A histidine lies on a strand of the target, a DUF3870 domain-containing protein from Micrococcales, in a region where acidic side chains mingle with hydrophobic ones. The binder designed against this protein is a nanobody (VHH) of 118 residues.

Target sequence: MPDSSGPPPAAGPTIFLTGEAKSPSNNPITTQWGLFFIGLVVDTETHVIRAADCTATLSLTVDFVRELLVGRSLLEDDALVESITDRYHGSSQRALAAAVRSAAAKYRDLAADPPDMTP

Starting nanobody: EVKLVESGGGLVQPGGSLRLSCAASGFSISGYIMGWYRQTPGKQRDLVADITSSGIAVYGDSVKGRFTISRDNTKNTVYLQMNSLKPEDTAVYYCAARDRYSVRPGYWGQGTQVTVSS

This is the structural model for those sequences.
Amino acid sequence: MPDSSGPPPAAGPTIFLTGEAKSPSNNPITTQWGLFFIGLVVDTETHVIRAADCTATLSLTVDFVRELLVGRSLLEDDALVESITDRYHGSSQRALAAAVRSAAAKYRDLAADPPDMTP
Amino acid sequence: EVKLVESGGGLVQPGGSLRLSCAASGFSISGYIMGWYRQTPGKQRDLVADITSSGIAVYGDSVKGRFTISRDNTKNTVYLQMNSLKPEDTAVYYCAARDRYSVRPGYWGQGTQVTVSS
């Protein structure tokens, strides 16, 4: 039985979210899994991506996606997409960019309500 | 009663400057991440800038280098200095407070209009 007199130390201020994109049907990644996914751990205090993963057949691809995204703000998705366009020349380039846009939109949606959606 | 009250909005010509203020009452901002959001009709609110209780600021891409967020915990007030204003900056600007574990702010002001136009 634990004898702890208090709760464990609080986890850092992070959340997990995903971004998704559909690639053309002849894309090897989407043919294999149906959708392209990224998973992100985001620091809610700073909006910085602390961890990233994606659906890929190569570990080198996952490592490079981490290099492009980790340490960058999810709120600066224009800059993230620019980096993908400039440096990620795999067949899933557009899917990765769209998945990043998807994740950024979900993240912003957590913070805001559209004004025209309620009477 | 918890309140956030924005002031300092108005009409300004392109290239001009404005300074927004947000006075908080009913709670201390010292424990919160304070932020400025903006909204144009038909769109959701976008983060312009926020600032942690320790003073670390984050900016949206479109305003980085032009806007500066600051806080004065002793006056319970947050500021947004807006320089080199562009027509695209036209929006209602909202002050907001969130804790560090939440993306969604728990408190919002009523907003102040900023219009950048000739």

Structures and outcomes alike are computed, not measured, with the effect of each change inferred from a predicted interface. Residues are numbered sequentially along each chain, not by an antibody scheme. Every change is made in the binder, and each variant is compared with the baseline, the best design so far. The first baseline is the starting nanobody, which has no reliable placement on the target.

Q: What does R104E, a charge reversal in CDR3, do to the complex?

A: It is predicted to destabilize the complex and is dropped. Neither the arginine nor the glutamate version settles into a trustworthy pose, so no particular contact can be blamed.

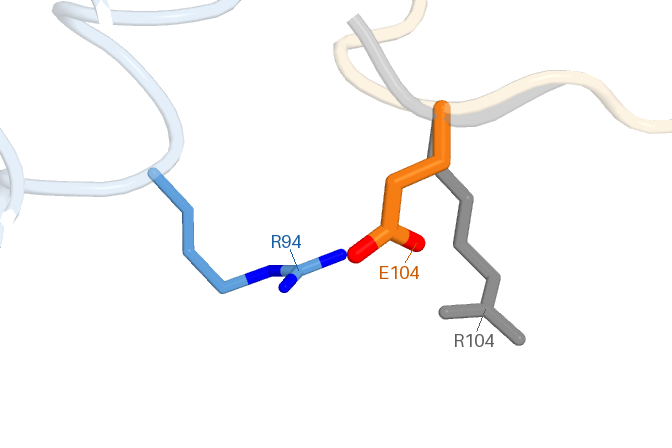
R104E near target R94, with the old binder laid onto the new pose, the old side chain in gray, the new one in orange and target residues in blue. The close-ups each come from a single predicted structure, whose polar contacts are dashed; the text goes by what most predictions agree on, which may be fewer bonds.

Q: How does V103L fare, lengthening a hydrophobic side chain in CDR3?

A: Predicted binding is about the same. The valine has no dependable contacts to compare, while the leucine rests against target T44, Y107, L110 and A111. That largely nonpolar patch suits an aliphatic side chain, but the variant shows no clear advantage and the baseline keeps valine.

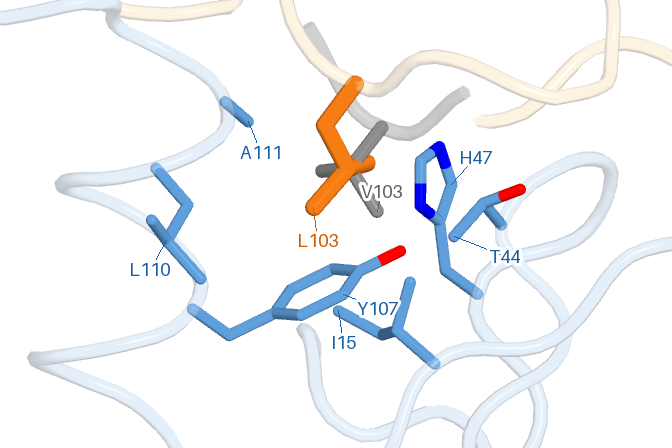
V103L with target I15, T44, H47, Y107, L110 and A111.

Q: What if I33K in CDR1 is paired with R104N in CDR3?

A: This variant is predicted to bind worse and is set aside. One loop gains a positive charge as the other loses one. The binder's placement is uncertain before and after, and the two effects cannot be separated.

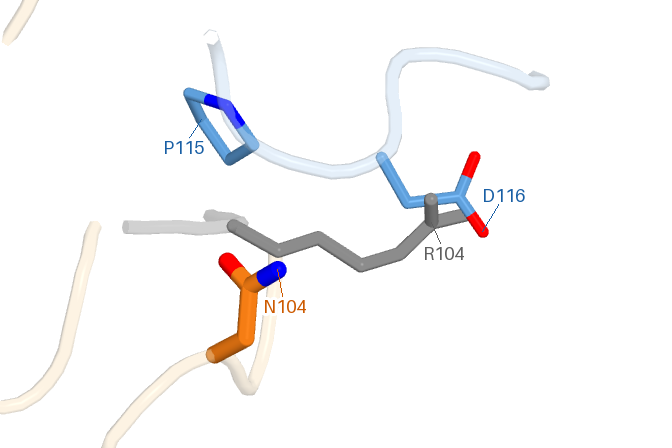
R104N near target P115 and D116, with the old binder overlaid on the new pose.

Q: What follows from R98N, which puts a short, neutral amide near the start of CDR3?

A: The change is predicted to diminish binding, so binder R98 stays. Asparagine gives up both reach and charge, though without a credible pose for either version, contacts cannot tell us whether those losses matter.

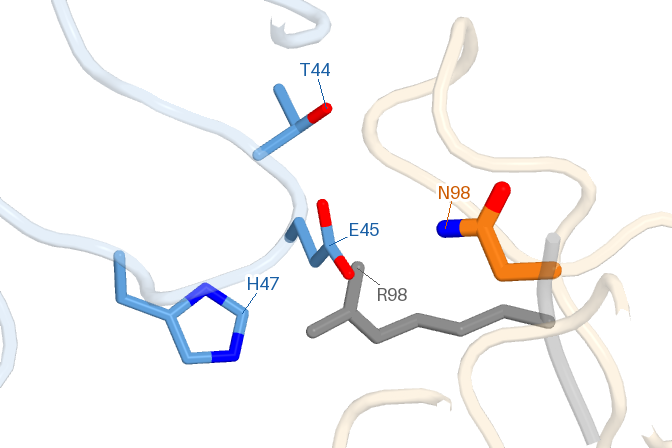
R98N with target T44, E45 and H47.

Q: How does the design respond to P105L, farther along CDR3?

A: It is predicted to bind worse, and the proline is retained. Neither version docks convincingly. Proline restricts the backbone, so leucine may leave the loop less ordered, an inference from general chemistry alone.

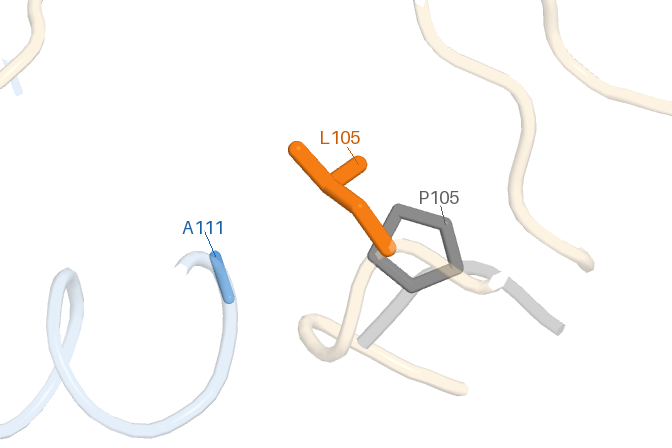
P105L beside target A111.

Q: What about R98K, exchanging one positive side chain in CDR3 for another?

A: Lysine is predicted to destabilize the complex and is not adopted. Again there are no reliable contacts to read. Since both asparagine and lysine fall short of arginine, charge alone seems insufficient here; the length or hydrogen-bonding pattern of arginine may count.

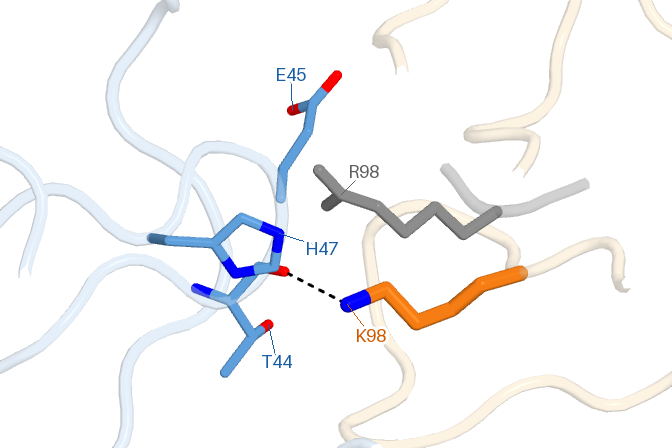
R98K with target T44, E45 and H47.

Q: What happens when I33E, an acid in CDR1, accompanies V103L in CDR3?

A: Together they are predicted to diminish binding, and both are discarded. The pose is unresolved with or without them. Because V103L alone is roughly neutral, suspicion falls on the glutamate or on its combination with leucine.

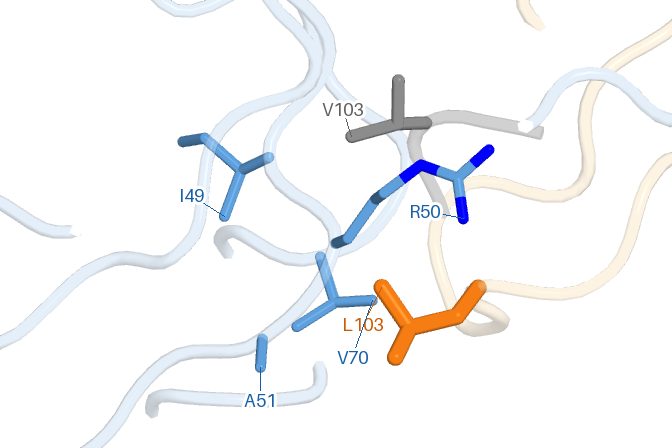
V103L near target I49, R50, A51 and V70, with the old binder superimposed on the new pose.

Q: And I33A with Y101F, which shortens a CDR1 side chain and removes a hydroxyl from CDR3?

A: Worse binding is predicted, leaving the baseline as it is. One change removes hydrophobic bulk and the other a possible hydrogen bond, but neither design is placed well enough to show which is responsible.

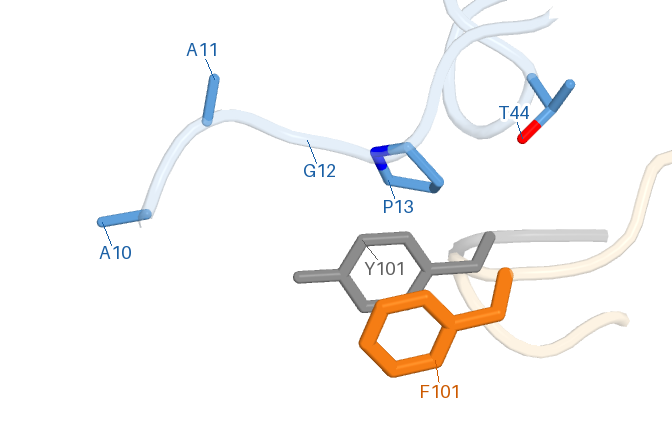
Y101F with target A10, A11, G12, P13 and T44.

Q: What comes of combining I33N in CDR1 with the aromatic change R98Y in CDR3?

A: The pair is predicted to destabilize the complex and is left behind. The docking remains uncertain, so contacts offer no explanation. These variants are consistent with a preference for binder I33 and R98, although the evidence on isoleucine always involves a second change.

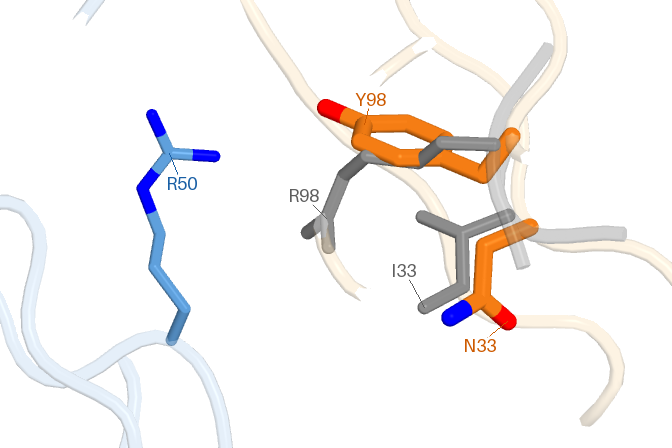
R98Y and I33N with target R50, the old binder laid onto the new pose.

Q: What is the effect of V58S in CDR2 together with S102T in CDR3?

A: This variant is predicted to bind far better, and both changes enter the baseline. Where the starting design has no settled position, the binder now has a defined one. Its S58 grazes target T46, H47 and L75, and its T102 brushes target T44.

Such faint contacts do not explain so large a gain. Perhaps the smaller serine lets CDR2 approach the target, or the branched threonine steadies CDR3. Because the changes arrive together, neither can take the credit.

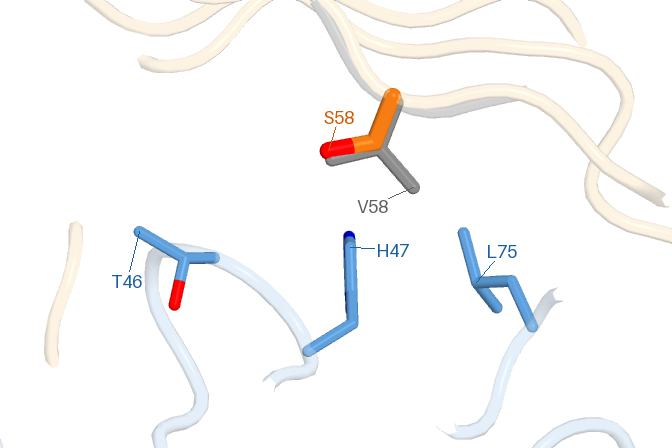
V58S with target T46, H47 and L75, the old binder overlaid on the new pose.

Q: How do T52M and G55S, two enlargements within CDR2, affect this baseline?

A: They are predicted to diminish binding and are not kept. Binder T52 only skims target E45, whereas methionine presses against it. Binder position 55 makes no lasting contact as either glycine or serine. A nonpolar chain may be a poor neighbor for a carboxylate, or the loop may need glycine's flexibility; in either case, closer contact need not mean a better design.

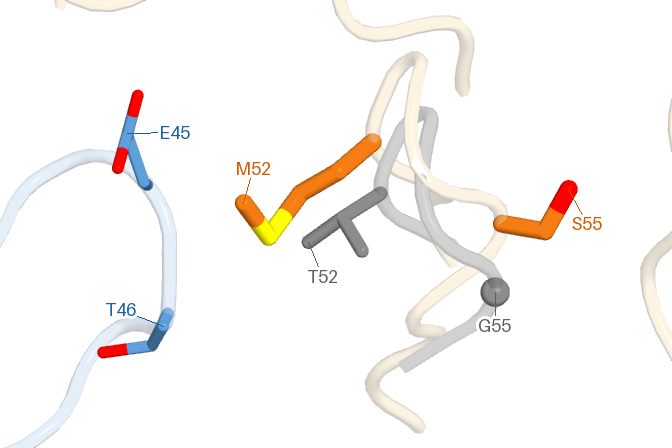
T52M and G55S with target E45 and T46.

Q: What does R100A do, cutting a CDR3 arginine back to a methyl group?

A: Binding is predicted to be essentially unchanged, and the baseline keeps arginine. Binder R100 lies against target P13 and E45, forms a salt bridge with that glutamate, and hydrogen-bonds through its backbone to target T44. Alanine preserves all of this except the salt bridge, while a new one appears between binder D46 and target R108. The bridge to target E45 may therefore be dispensable, or its loss may be offset by the new pairing.

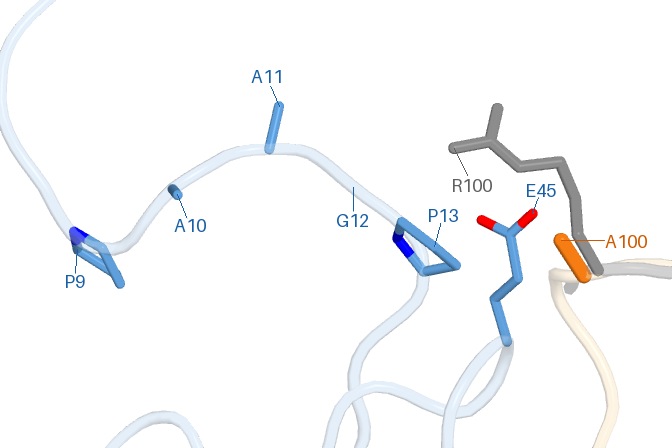
R100A with target P9, A10, A11, G12, P13 and E45.

Q: What if methionine enters both CDR2 and CDR3, through S58M and P105M?

A: The variant is predicted to bind far worse and is rejected. In the baseline, binder S58 lightly meets target T46, H47 and L75, and binder P105 just reaches target A111. With the methionines, the defined pose is lost. Crowding at position 58 is plausible, as is a looser CDR3, which would fit the P105L result, but this variant cannot distinguish them.

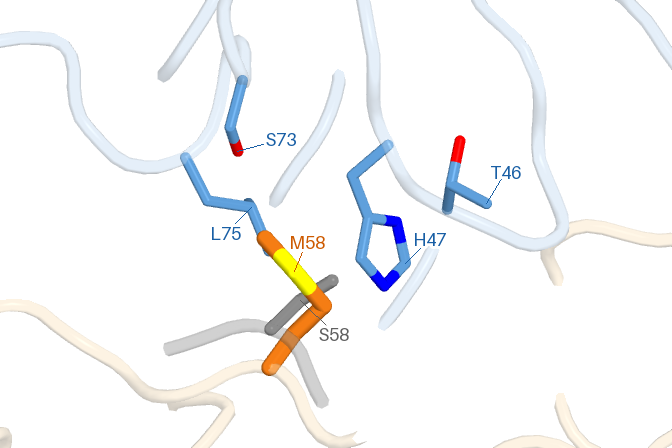
S58M with target T46, H47, S73 and L75.

Q: How does an aromatic ring in CDR3, introduced by R100F, compare with arginine?

A: It is predicted to destabilize the complex severely, so arginine remains. The baseline's contacts with target P13, T44 and E45 give way to an uncertain placement. Since alanine is tolerated here, lost charge is unlikely to be the whole cause. A rigid ring may not fit where a flexible chain or a methyl group does.

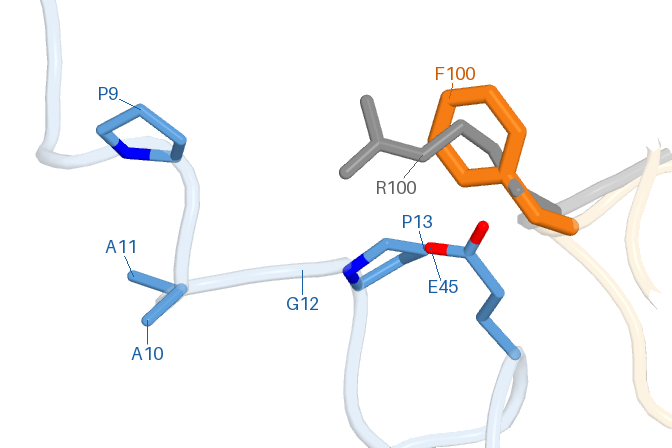
R100F with target P9, A10, A11, G12, P13 and E45.

Q: What results from Y59M, which trades a CDR2 ring for a flexible, sulfur-containing chain?

A: The change is predicted to boost binding and joins the baseline. Both side chains make only glancing contact with target L75 and E76, so the visible differences lie elsewhere. Binder D46 gains a salt bridge with target R108, the backbone of binder L47 hydrogen-bonds to that same arginine, and binder R104 forms a salt bridge with target D113. Methionine may let the nanobody settle in a way that brings these polar partners together.

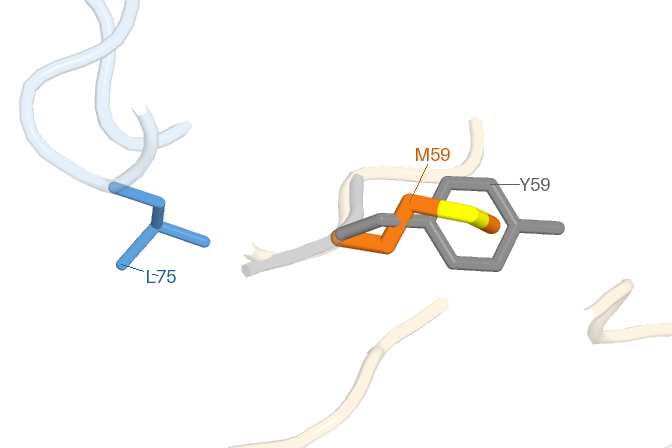
Y59M beside target L75.

Q: With that methionine in place, what does R100Y, a ring bearing a hydroxyl, do in CDR3?

A: Far worse binding is predicted, and the change is dropped. Arginine's packing against target P13 and its salt bridge with target E45 have no clear replacement, because the variant cannot be placed reliably. A polar tip apparently does not solve the problem seen with phenylalanine.

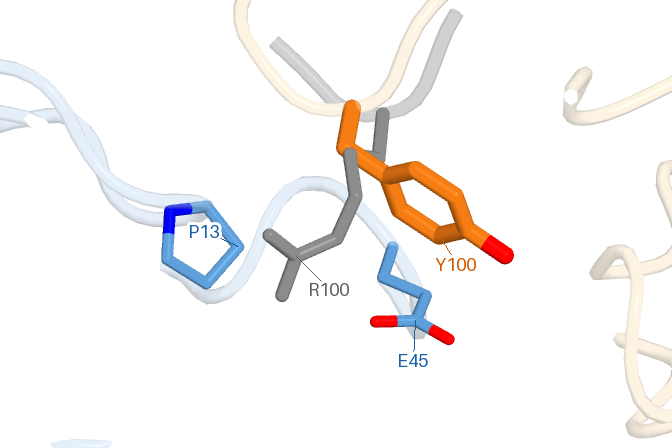
R100Y with target P13 and E45.

Q: What about R100W, which offers the broad surface of an indole at the same position?

A: Tryptophan is predicted to diminish binding sharply, and the baseline stands. The arrangement around target P13, T44 and E45 again yields to an unresolved pose. With phenylalanine, tyrosine and tryptophan all costly and alanine neutral, rigid bulk is the likeliest difficulty.

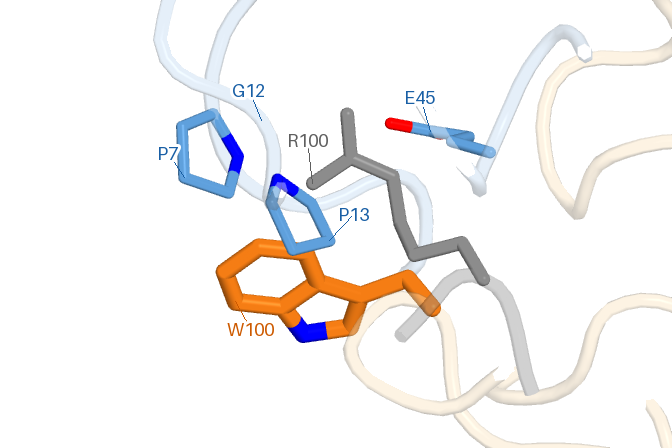
R100W with target P7, G12, P13 and E45.

Q: What happens when S58A removes a hydroxyl from CDR2?

A: It is predicted to stabilize the complex and is carried forward. In the baseline containing M59, binder S58 hydrogen-bonds to the backbone of target T46. Alanine gives up that bond and sits lightly against target T46, H47 and L75, so the contacts alone do not explain the gain. The bond may not repay the cost of taking a hydroxyl out of water. A preference for small size would also fit the poorer valine and methionine designs, though those differ at another position too.

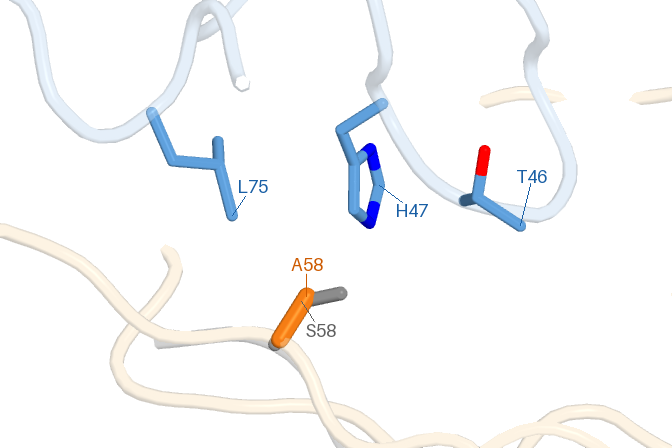
S58A with target T46, H47 and L75.

The best design overall carries V58A, Y59M and S102T relative to the starting nanobody. It is predicted to bind far better than the start, and its modelled interface is moderately confident.

Final nanobody: EVKLVESGGGLVQPGGSLRLSCAASGFSISGYIMGWYRQTPGKQRDLVADITSSGIAAMGDSVKGRFTISRDNTKNTVYLQMNSLKPEDTAVYYCAARDRYTVRPGYWGQGTQVTVSS

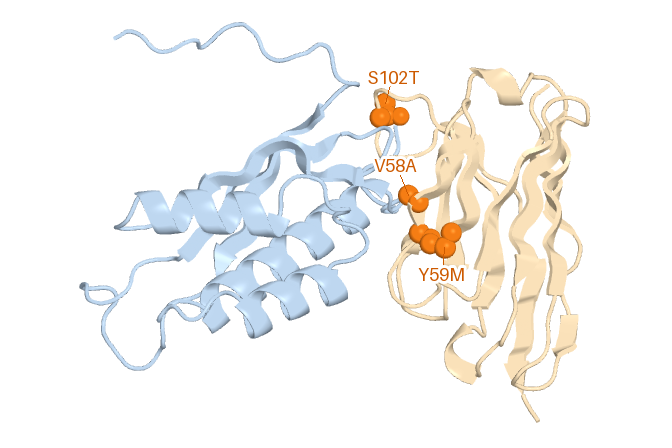
The whole final complex, with the target in pale blue, the binder in pale orange and the side chains that differ from the start as orange spheres.

The predictions favor a binder that meets the target's histidine, H47, with polar side chains. Binder D50 and R98 both hydrogen-bond to it, and R98 also reaches the backbone of target T44. Next door, binder I33, T52 and R100 lie against target E45, while binder R100 and Y101 cover target P13. An aliphatic residue at binder position 103, here valine, suits the patch formed by target T44, Y107, L110 and A111.

The framework shares the load, largely through complementary charges. Binder R45, D46 and K64 form salt bridges with target D113, R108 and E76, respectively. Binder L47 rests on target L75, and binder Q44 on target A112, whose backbone now accepts a hydrogen bond from binder R104 in CDR3. Binder D61 hydrogen-bonds to the backbone of target D77, D78 and A79 despite the negative charges nearby.

Around these contacts, the predictions favor a small residue at binder position 58, with alanine ahead of serine, and methionine over tyrosine at 59. Threonine at 102 belongs to the best design, though its own contribution is unknown. They argue against replacing binder R98, R104 or P105 and, less directly, I33, all on evidence from poorly placed designs, and against enlarging 52 and 55 together. Most clearly, they disfavor an aromatic ring at position 100, where either arginine or alanine is accommodated.